# Side-chain swaps in a nanobody against a beta-1,3-N-acetylglucosaminyltransferase family protein

The starting design is a nanobody that lays CDR2 and CDR3 against strands and loops of its target, a beta-1,3-N-acetylglucosaminyltransferase family protein from the IRL clade. All structures and outcomes here are computed predictions, and none comes from an experiment.

Target: MSDPTTKILTLVFFLVLVSQGYSECSLSDLHVTQHPTGIEINQNPEFLVIISNNCPCAQKNVKLECLNFQTVEPIDPSILSVSGDVCIVKGGQPIASGDVSVTFKYAWPHTFPLNPISSDSVC

Starting nanobody: EVQLQASGGGLVQAGGSLRLSCAASGRTFNRIAMAWFRQAPGKEREFVTAIILIDGSTSYTDSVKGRFTISRDNAKNTVYLEMNSLKPEDTAVYYCATQNILYGLDVARESSYDYWGQGTQVTVSS

Co-folded model of the target and the binder:
């Protein structure tokens, strides 16, 4: 008679392995940099944001921390859209492997962190 | 407003090399990226590579990684495409393109680019 605890542990171990296979990329493989452009929009400094994916696999459903994000310069929603405390990159479409995939500009008196908080690997 | 001049194409044997140039003139300030696209006969125009002018970061389509290198000379408003280990399937008209970002840029998306050069023919014979 098989032990229920062993069956549960085996299933959990299998689910962990499957989950790790789907997450071959790390969030640290998504790199977000910001560069002052030297231009002001309505007396707000402008910043160029560059998003790259250093993982060999593409990453989709990329979300950035973007609490209180504001800009006087509009951003194409298909590139970056604000949903509550998170920003959605490319509407969730894949970001290909490479040093740069997506850029956008914003203008505000200060920068925002824009740190990646979630993604899905596409291998 | 911005004019792009692509040059350096030609006929080359498989395994050979070419160097393309794309010079920008006119109103060249505030350009964010320059890219190369190519169109083979009977095919849609496809992304090849792009470079972000402020920091030099690059992106390449998979089929050219390790063979093609994009570089920039911001003082000359020019980007270059060094093409090595050329294959017959690289035969195409190569177009350079640029964009002043108004709303954002997906570097591989053709519709993200506002200004296009006339193209230069690259022919790779076997």
């Amino acid at each position: 008679m098989s032990d229920p605890t062993t069956k549960i542990l085996t299933l959990v171990f299998f689910l962990v392995l499957v989950s790790q296979g789907y997450s071959e990329c790390s969030l640290s493989d998504l790199h977000v940099t910001q560069h002052p452009t030297g231009i002001e929009i309505n007396q707000n400094p402008e910043f160029l944001v560059i998003i790259s994916n250093n993982c060999p696999c593409a990453q989709k459903n990329v979300k950035l921390e973007c609490l209180n994000f504001q800009t006087v310069e509009p951003i194409d929603p298909s590139i970056l859209s604000v949903s509550g405390d998170v920003c959605i990159v490319k509407g969730g479409q894949p970001i290909a492997s490479g040093d740069v995939s997506v850029t956008f500009k914003y203008a505000w008196p200060h920068t925002f962190p824009l740190n990646p908080i979630s993604s899905d690997s596409v291998c | 407003e911005v004019q792009l001049q692509a040059s350096g194409g030609g006929l080359v044997q498989a395994g050979g090399s070419l160097r393309l140039s794309c010079a920008a003139s006119g109103r060249t300030f505030n350009r964010i990226a320059m890219a190369w696209f190519r169109q083979a006969p009977g095919k849609e125009r496809e992304f090849v590579t792009a470079i972000i002018l402020i920091d030099g970061s690059t992106s390449y389509t998979d089929s050219v990684k390790g063979r093609f290198t994009i570089s920039r000379d911001n003082a000359k408003n020019t980007v270059y495409l060094e093409m090595n280990s050329l294959k017959p399937e690289d035969t195409a008209v190569y177009y350079c393109a640029t964009q002043n970002i108004l709303y954002g840029l997906d570097v591989a998306r053709e519709s993200s680019y506002d200004y296009w050069g006339q193209g230069t023919q690259v022919t790779v014979s076997s």

Numbering is sequential along each chain, not by an antibody scheme. CDR2 hydrogen-bonds to the backbone of target Asp99 and Val100, and CDR3 to that of target Asp76, Ser101 and Thr103. Every swap is in the nanobody, and each mutant is compared with the parent sequence, the best design so far.

## Phenylalanine in place of Leu102 and Tyr103

In CDR3, Leu102 only grazes target Pro74, while Tyr103 rests on target Pro74 and Asp76, bonding to the latter's backbone. What do two phenylalanines do here?

They bring a large predicted gain, and this mutant becomes the parent sequence. Phe103 keeps the tyrosine's contacts, while Phe102 reaches target Leu48, Thr103, Phe104 and Lys105. Covering that largely nonpolar patch probably helps, though the paired swaps share the credit.

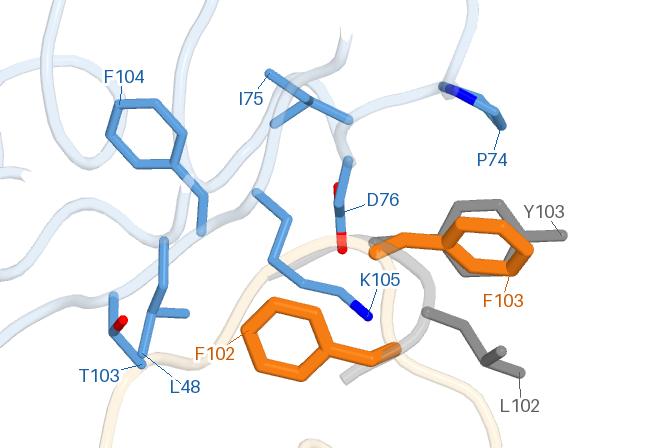
Phe102 and Phe103 near target Leu48, Pro74, Asp76 and Phe104, with old side chains gray, new ones orange and target residues blue. The close-ups each come from a single predicted structure, whose polar contacts are dashed; a bond that most other predictions lack is treated as absent in the text.

## Asparagine in place of Ser59

Ser59 in CDR2 lightly brushes target Val100. How does a longer polar side chain fare?

The modelled interface deteriorates, so serine stays. Asn59 hydrogen-bonds to the backbone of target Ser97 and Val100, and nanobody Phe29 now meets target Ile39. These added contacts do not explain the loss.

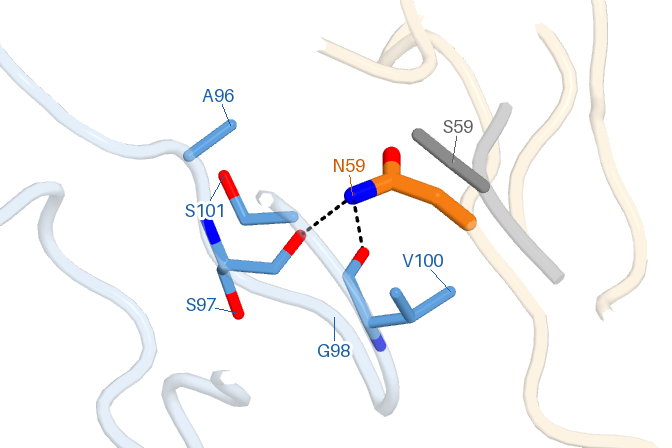
Asparagine in place of Ser59, beside target Ser97 and Val100.

## Isoleucine in place of Phe102, proline in place of Leu105

Phe102 covers the patch around target Leu48, and Leu105 lies against target Thr103, backbone bonded to backbone. What follows from swapping both?

The predicted loss is large, with no reliable placement of the nanobody. Proline lacks the amide hydrogen used in strand pairing and isoleucine covers less than a ring, so either could be responsible.

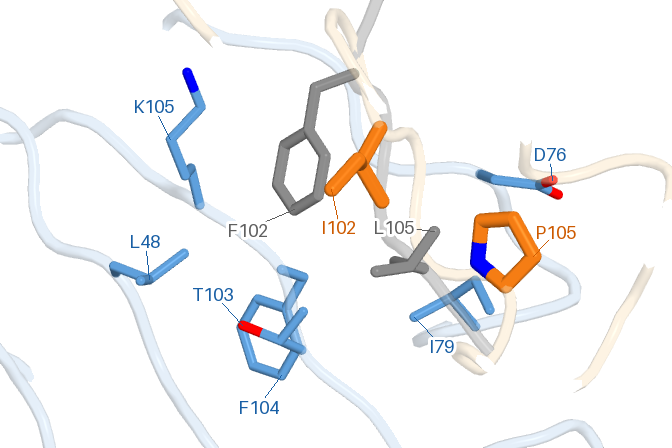
Ile102 and Pro105 overlaid on the parent's pose, near target Leu48 and Thr103.

## Tyrosine in place of Asp55

Asp55 in CDR2 sits against target His35. How does an aromatic neighbor suit that histidine?

The modelled interface deteriorates sharply, leaving the binding mode uncertain. Tyrosine may be too bulky, and it removes a carboxylate that can hydrogen-bond to histidine.

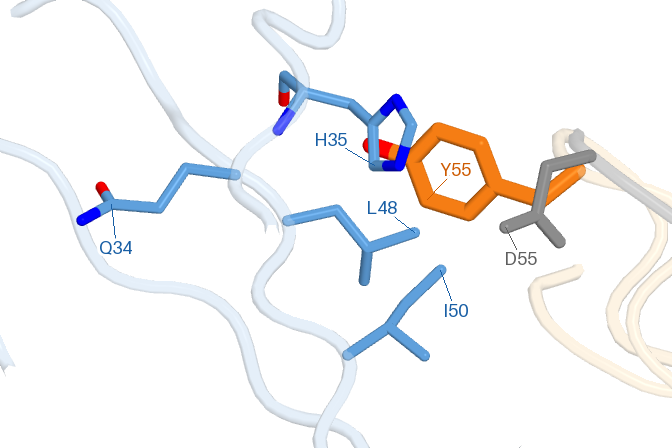
Tyr55 overlaid on the parent's pose, near target His35 and Leu48.

## Histidine in place of Val107

Val107 in CDR3 contacts target Val100 and Ser101 and pairs with the serine's backbone. What does a polar ring do there?

It causes a large predicted loss, and no dependable pose emerges. A ring may crowd the closely paired backbones.

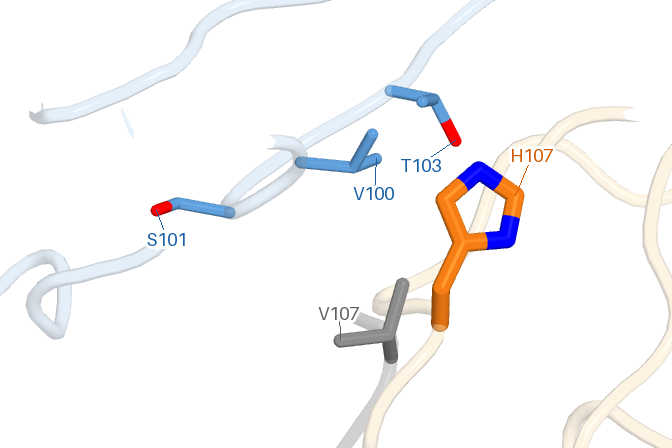
His107 beside target Val100, Ser101 and Thr103.

## Phenylalanine in place of Val107

What if the ring replacing this valine, next to target Val100 and Ser101, is nonpolar?

Again the predicted loss is large and the placement unreliable. Since both rings fare badly, size or shape seems a likelier cause than polarity.

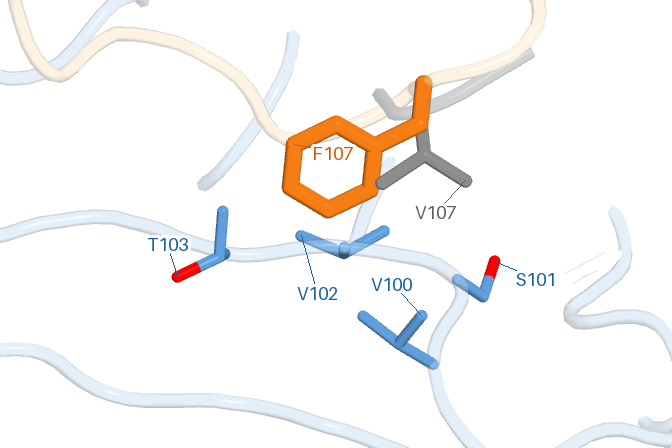
Phe107 overlaid on the parent's pose, near target Val100 and Ser101.

## Phenylalanine in place of Ile32, serine in place of Thr58

Ile32 in CDR1 leans on target Leu48, while Thr58 in CDR2 skims target Asp99 and Val100. What comes of enlarging one and trimming the other?

The modelled interface deteriorates severely, with no trustworthy arrangement. Phe32 might crowd target Leu48, or serine might support the strand less well than threonine; the pair cannot separate these explanations.

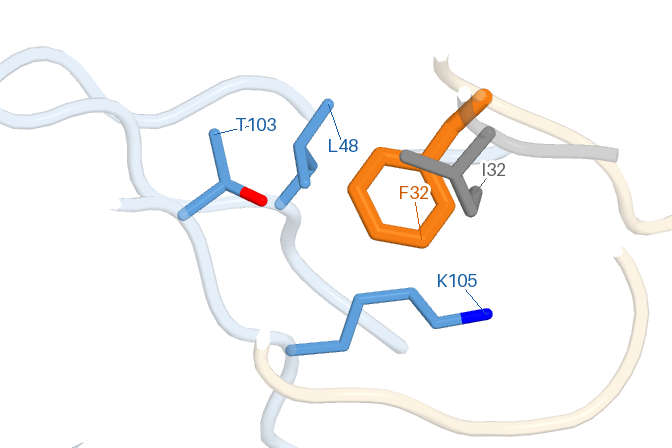
Phenylalanine in place of Ile32, near target Leu48, Thr103 and Lys105.

## Methionine in place of Thr58, isoleucine in place of Leu105

Thr58 makes light contact with target Asp99 and Val100, and Leu105 pairs with target Thr103. How do these nonpolar replacements fare?

A large predicted loss follows, and the pose is unresolved. Both swaps alter branching next to the backbone, which could disturb strand pairing, but neither can be singled out.

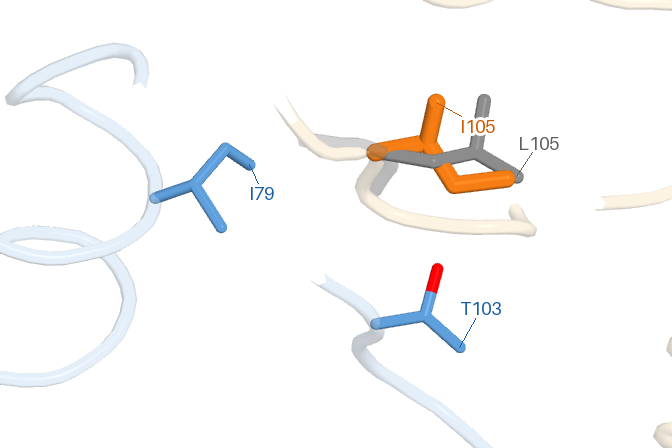
Isoleucine in place of Leu105, near target Ile79 and Thr103.

## Valine in place of Phe102

Phe102 spans target Leu48, Thr103, Phe104 and Lys105. What does a small hydrophobic residue do instead?

On its own it produces a large predicted loss. Val102 only grazes target Glu73, Pro74 and Lys105, and a new contact between nanobody Ile32 and target Thr103 does not compensate. Like the original leucine, valine leaves the patch largely uncovered, suggesting that the ring matters.

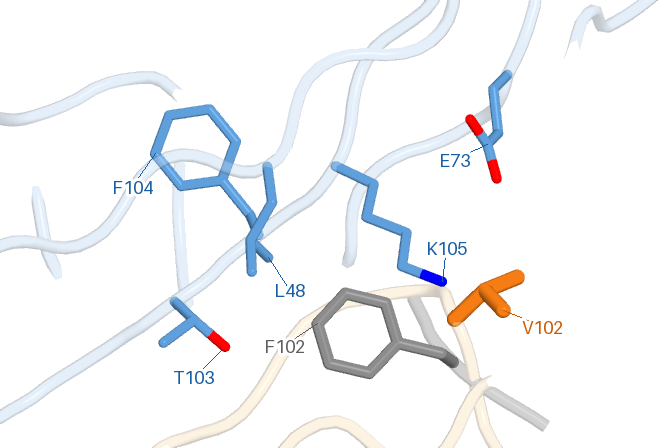
Val102 near target Leu48, Glu73, Phe104 and Lys105.

## Phenylalanine in place of Leu105, serine in place of Val107

Leu105 and Val107 pair with target Thr103 and Ser101, respectively. What happens when the first grows and the second shrinks?

The modelled interface deteriorates greatly, and no convincing complex forms. Crowding at 105 or lost nonpolar contact with target Val100 could each contribute.

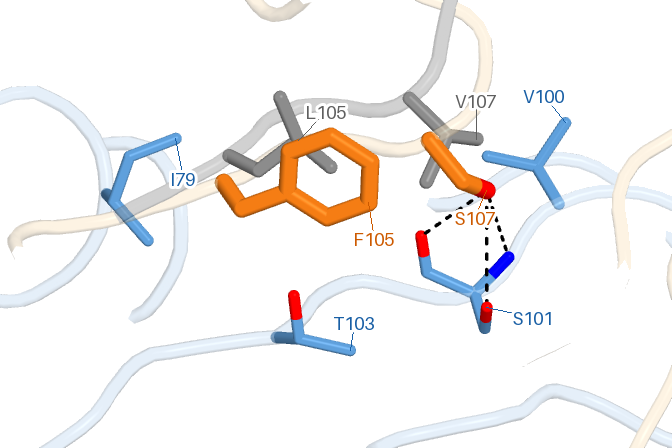
Phe105 and Ser107 near target Ile79, Val100 and Thr103.

## Serine in place of Ile52, threonine in place of Val107

Ile52 in CDR2 touches target Ile50 and Val100, and Val107 meets that same valine. How do hydroxyl groups suit this spot?

The result is a large predicted loss without a credible pose. Threonine preserves valine's shape, but together the swaps probably make a hydrophobic cluster too polar.

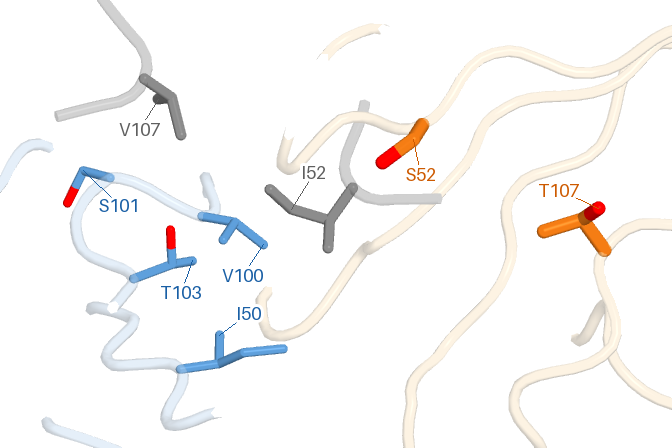
Ser52 and Thr107 near target Ile50 and Val100.

## Methionine in place of Leu105

Leu105 lies along target Thr103 and bonds to its backbone. What does an unbranched side chain change?

The modelled interface improves, and this mutant becomes the parent sequence. Met105 keeps the same contacts, so they do not explain the gain; its flexibility may allow a better fit.

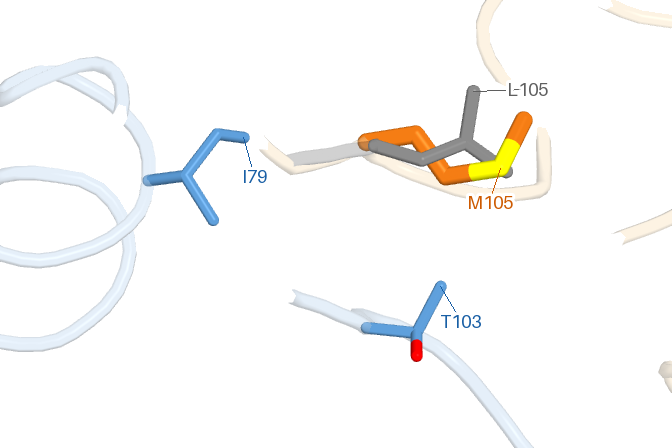
Met105 beside target Ile79 and Thr103.

## Methionine in place of Phe102, glycine in place of Asp106

Phe102 covers the patch around target Leu48, and Asp106 in CDR3 forms a salt bridge with target Lys90. What is the effect of two more flexible residues?

The predicted loss is large and the nanobody's position uncertain. Ring and charge pair disappear together, and glycine may loosen the loop, so the cause remains ambiguous.

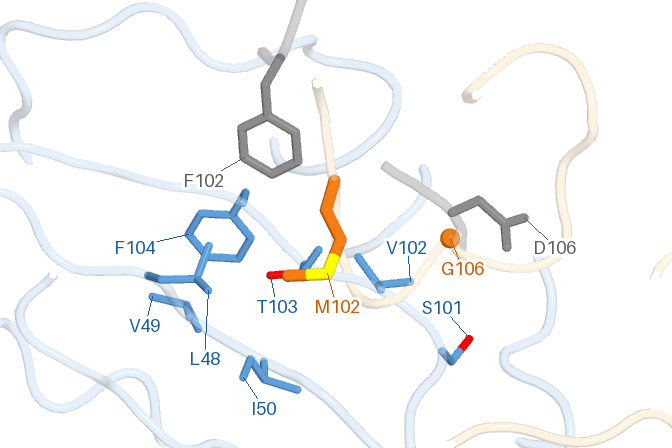
Met102 and Gly106 overlaid on the parent's pose, near target Leu48 and Phe104.

## Asparagine in place of Ser59, alongside Met105

In the current parent sequence, Ser59 touches target Val100 and hydrogen-bonds to its backbone. How does asparagine fare in this setting?

This time there is a predicted gain, and the swap joins the parent sequence. Asn59 bonds to the backbone of target Ser97 and Val100. Those bonds also formed when the swap lost, so they cannot explain the reversal; its value apparently depends on the rest of the sequence.

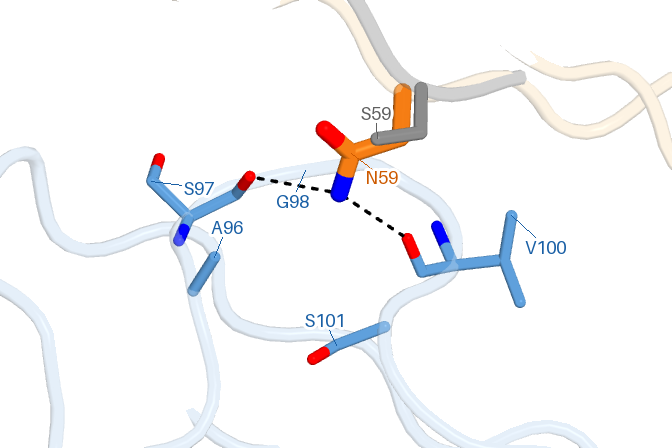
Asn59 near target Ser97, Gly98 and Val100.

## Threonine in place of Ile54

Ile54 in CDR2 nestles against target His35 and Leu48. What does a smaller, more polar residue do?

The modelled interface deteriorates badly, with no well-defined pose. Threonine probably offers too little nonpolar surface to those neighbors.

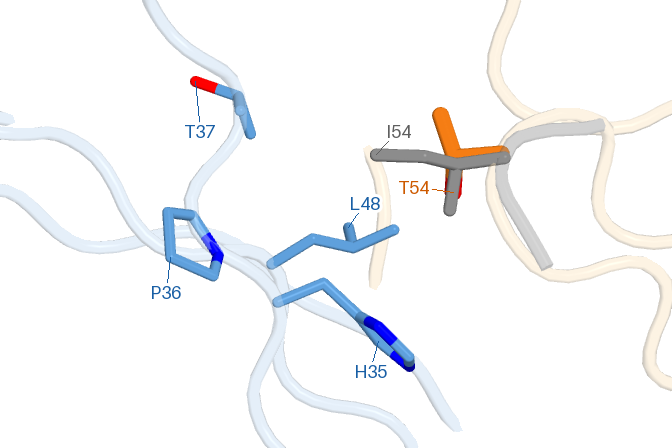
Thr54 overlaid on the parent's pose, near target His35 and Leu48.

## Tyrosine in place of Thr58

Thr58 pairs with the backbone of target Asp99 and Val100. How does an aromatic side chain affect this pairing?

The mutant shows a large predicted loss. Tyr58 keeps the backbone bonds and adds a hydrogen bond and side-chain contact with target Asp99, so the contacts leave the loss unexplained.

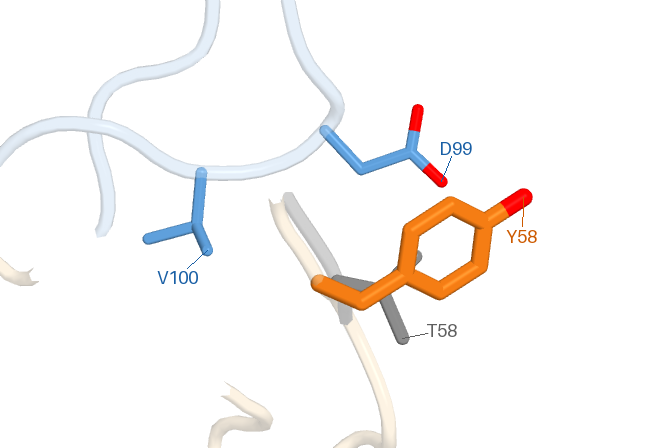
Tyr58 beside target Asp99 and Val100.

## What this target wants from a binder

The best design carries Asn59, Phe102, Phe103 and Met105. It shows a large predicted gain over the start, and its interface is modelled with confidence.

Final nanobody: EVQLQASGGGLVQAGGSLRLSCAASGRTFNRIAMAWFRQAPGKEREFVTAIILIDGSTNYTDSVKGRFTISRDNAKNTVYLEMNSLKPEDTAVYYCATQNIFFGMDVARESSYDYWGQGTQVTVSS

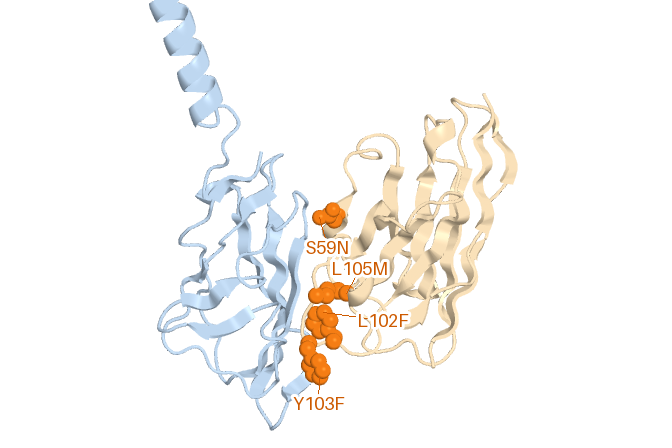
The final complex, with the target pale blue, the nanobody pale orange and side chains that differ from the start as orange spheres.

The predictions favor backbone pairing from nanobody positions 58, 105 and 107 to target Asp99, Val100, Ser101 and Thr103. Threonine suits 58, flexible methionine suits 105, and compact valine suits 107. They also favor phenylalanine at 102, over target Leu48 and Phe104, and isoleucine at 54, against target His35 and Leu48.

Among the polar contacts, Asp55 is preferred to tyrosine beside target His35, while Asn59 helps only in the design carrying Met105. The best design also has Ile32 and Ile52 on nonpolar target residues, Phe103 against target Pro74, and Asp106 paired with target Lys90, though no mutant tests these separately.

The predictions argue against rings at 55, 58 and 107, and against shrinking 54 or 102. Extra hydrogen bonds alone are no guarantee of a predicted gain.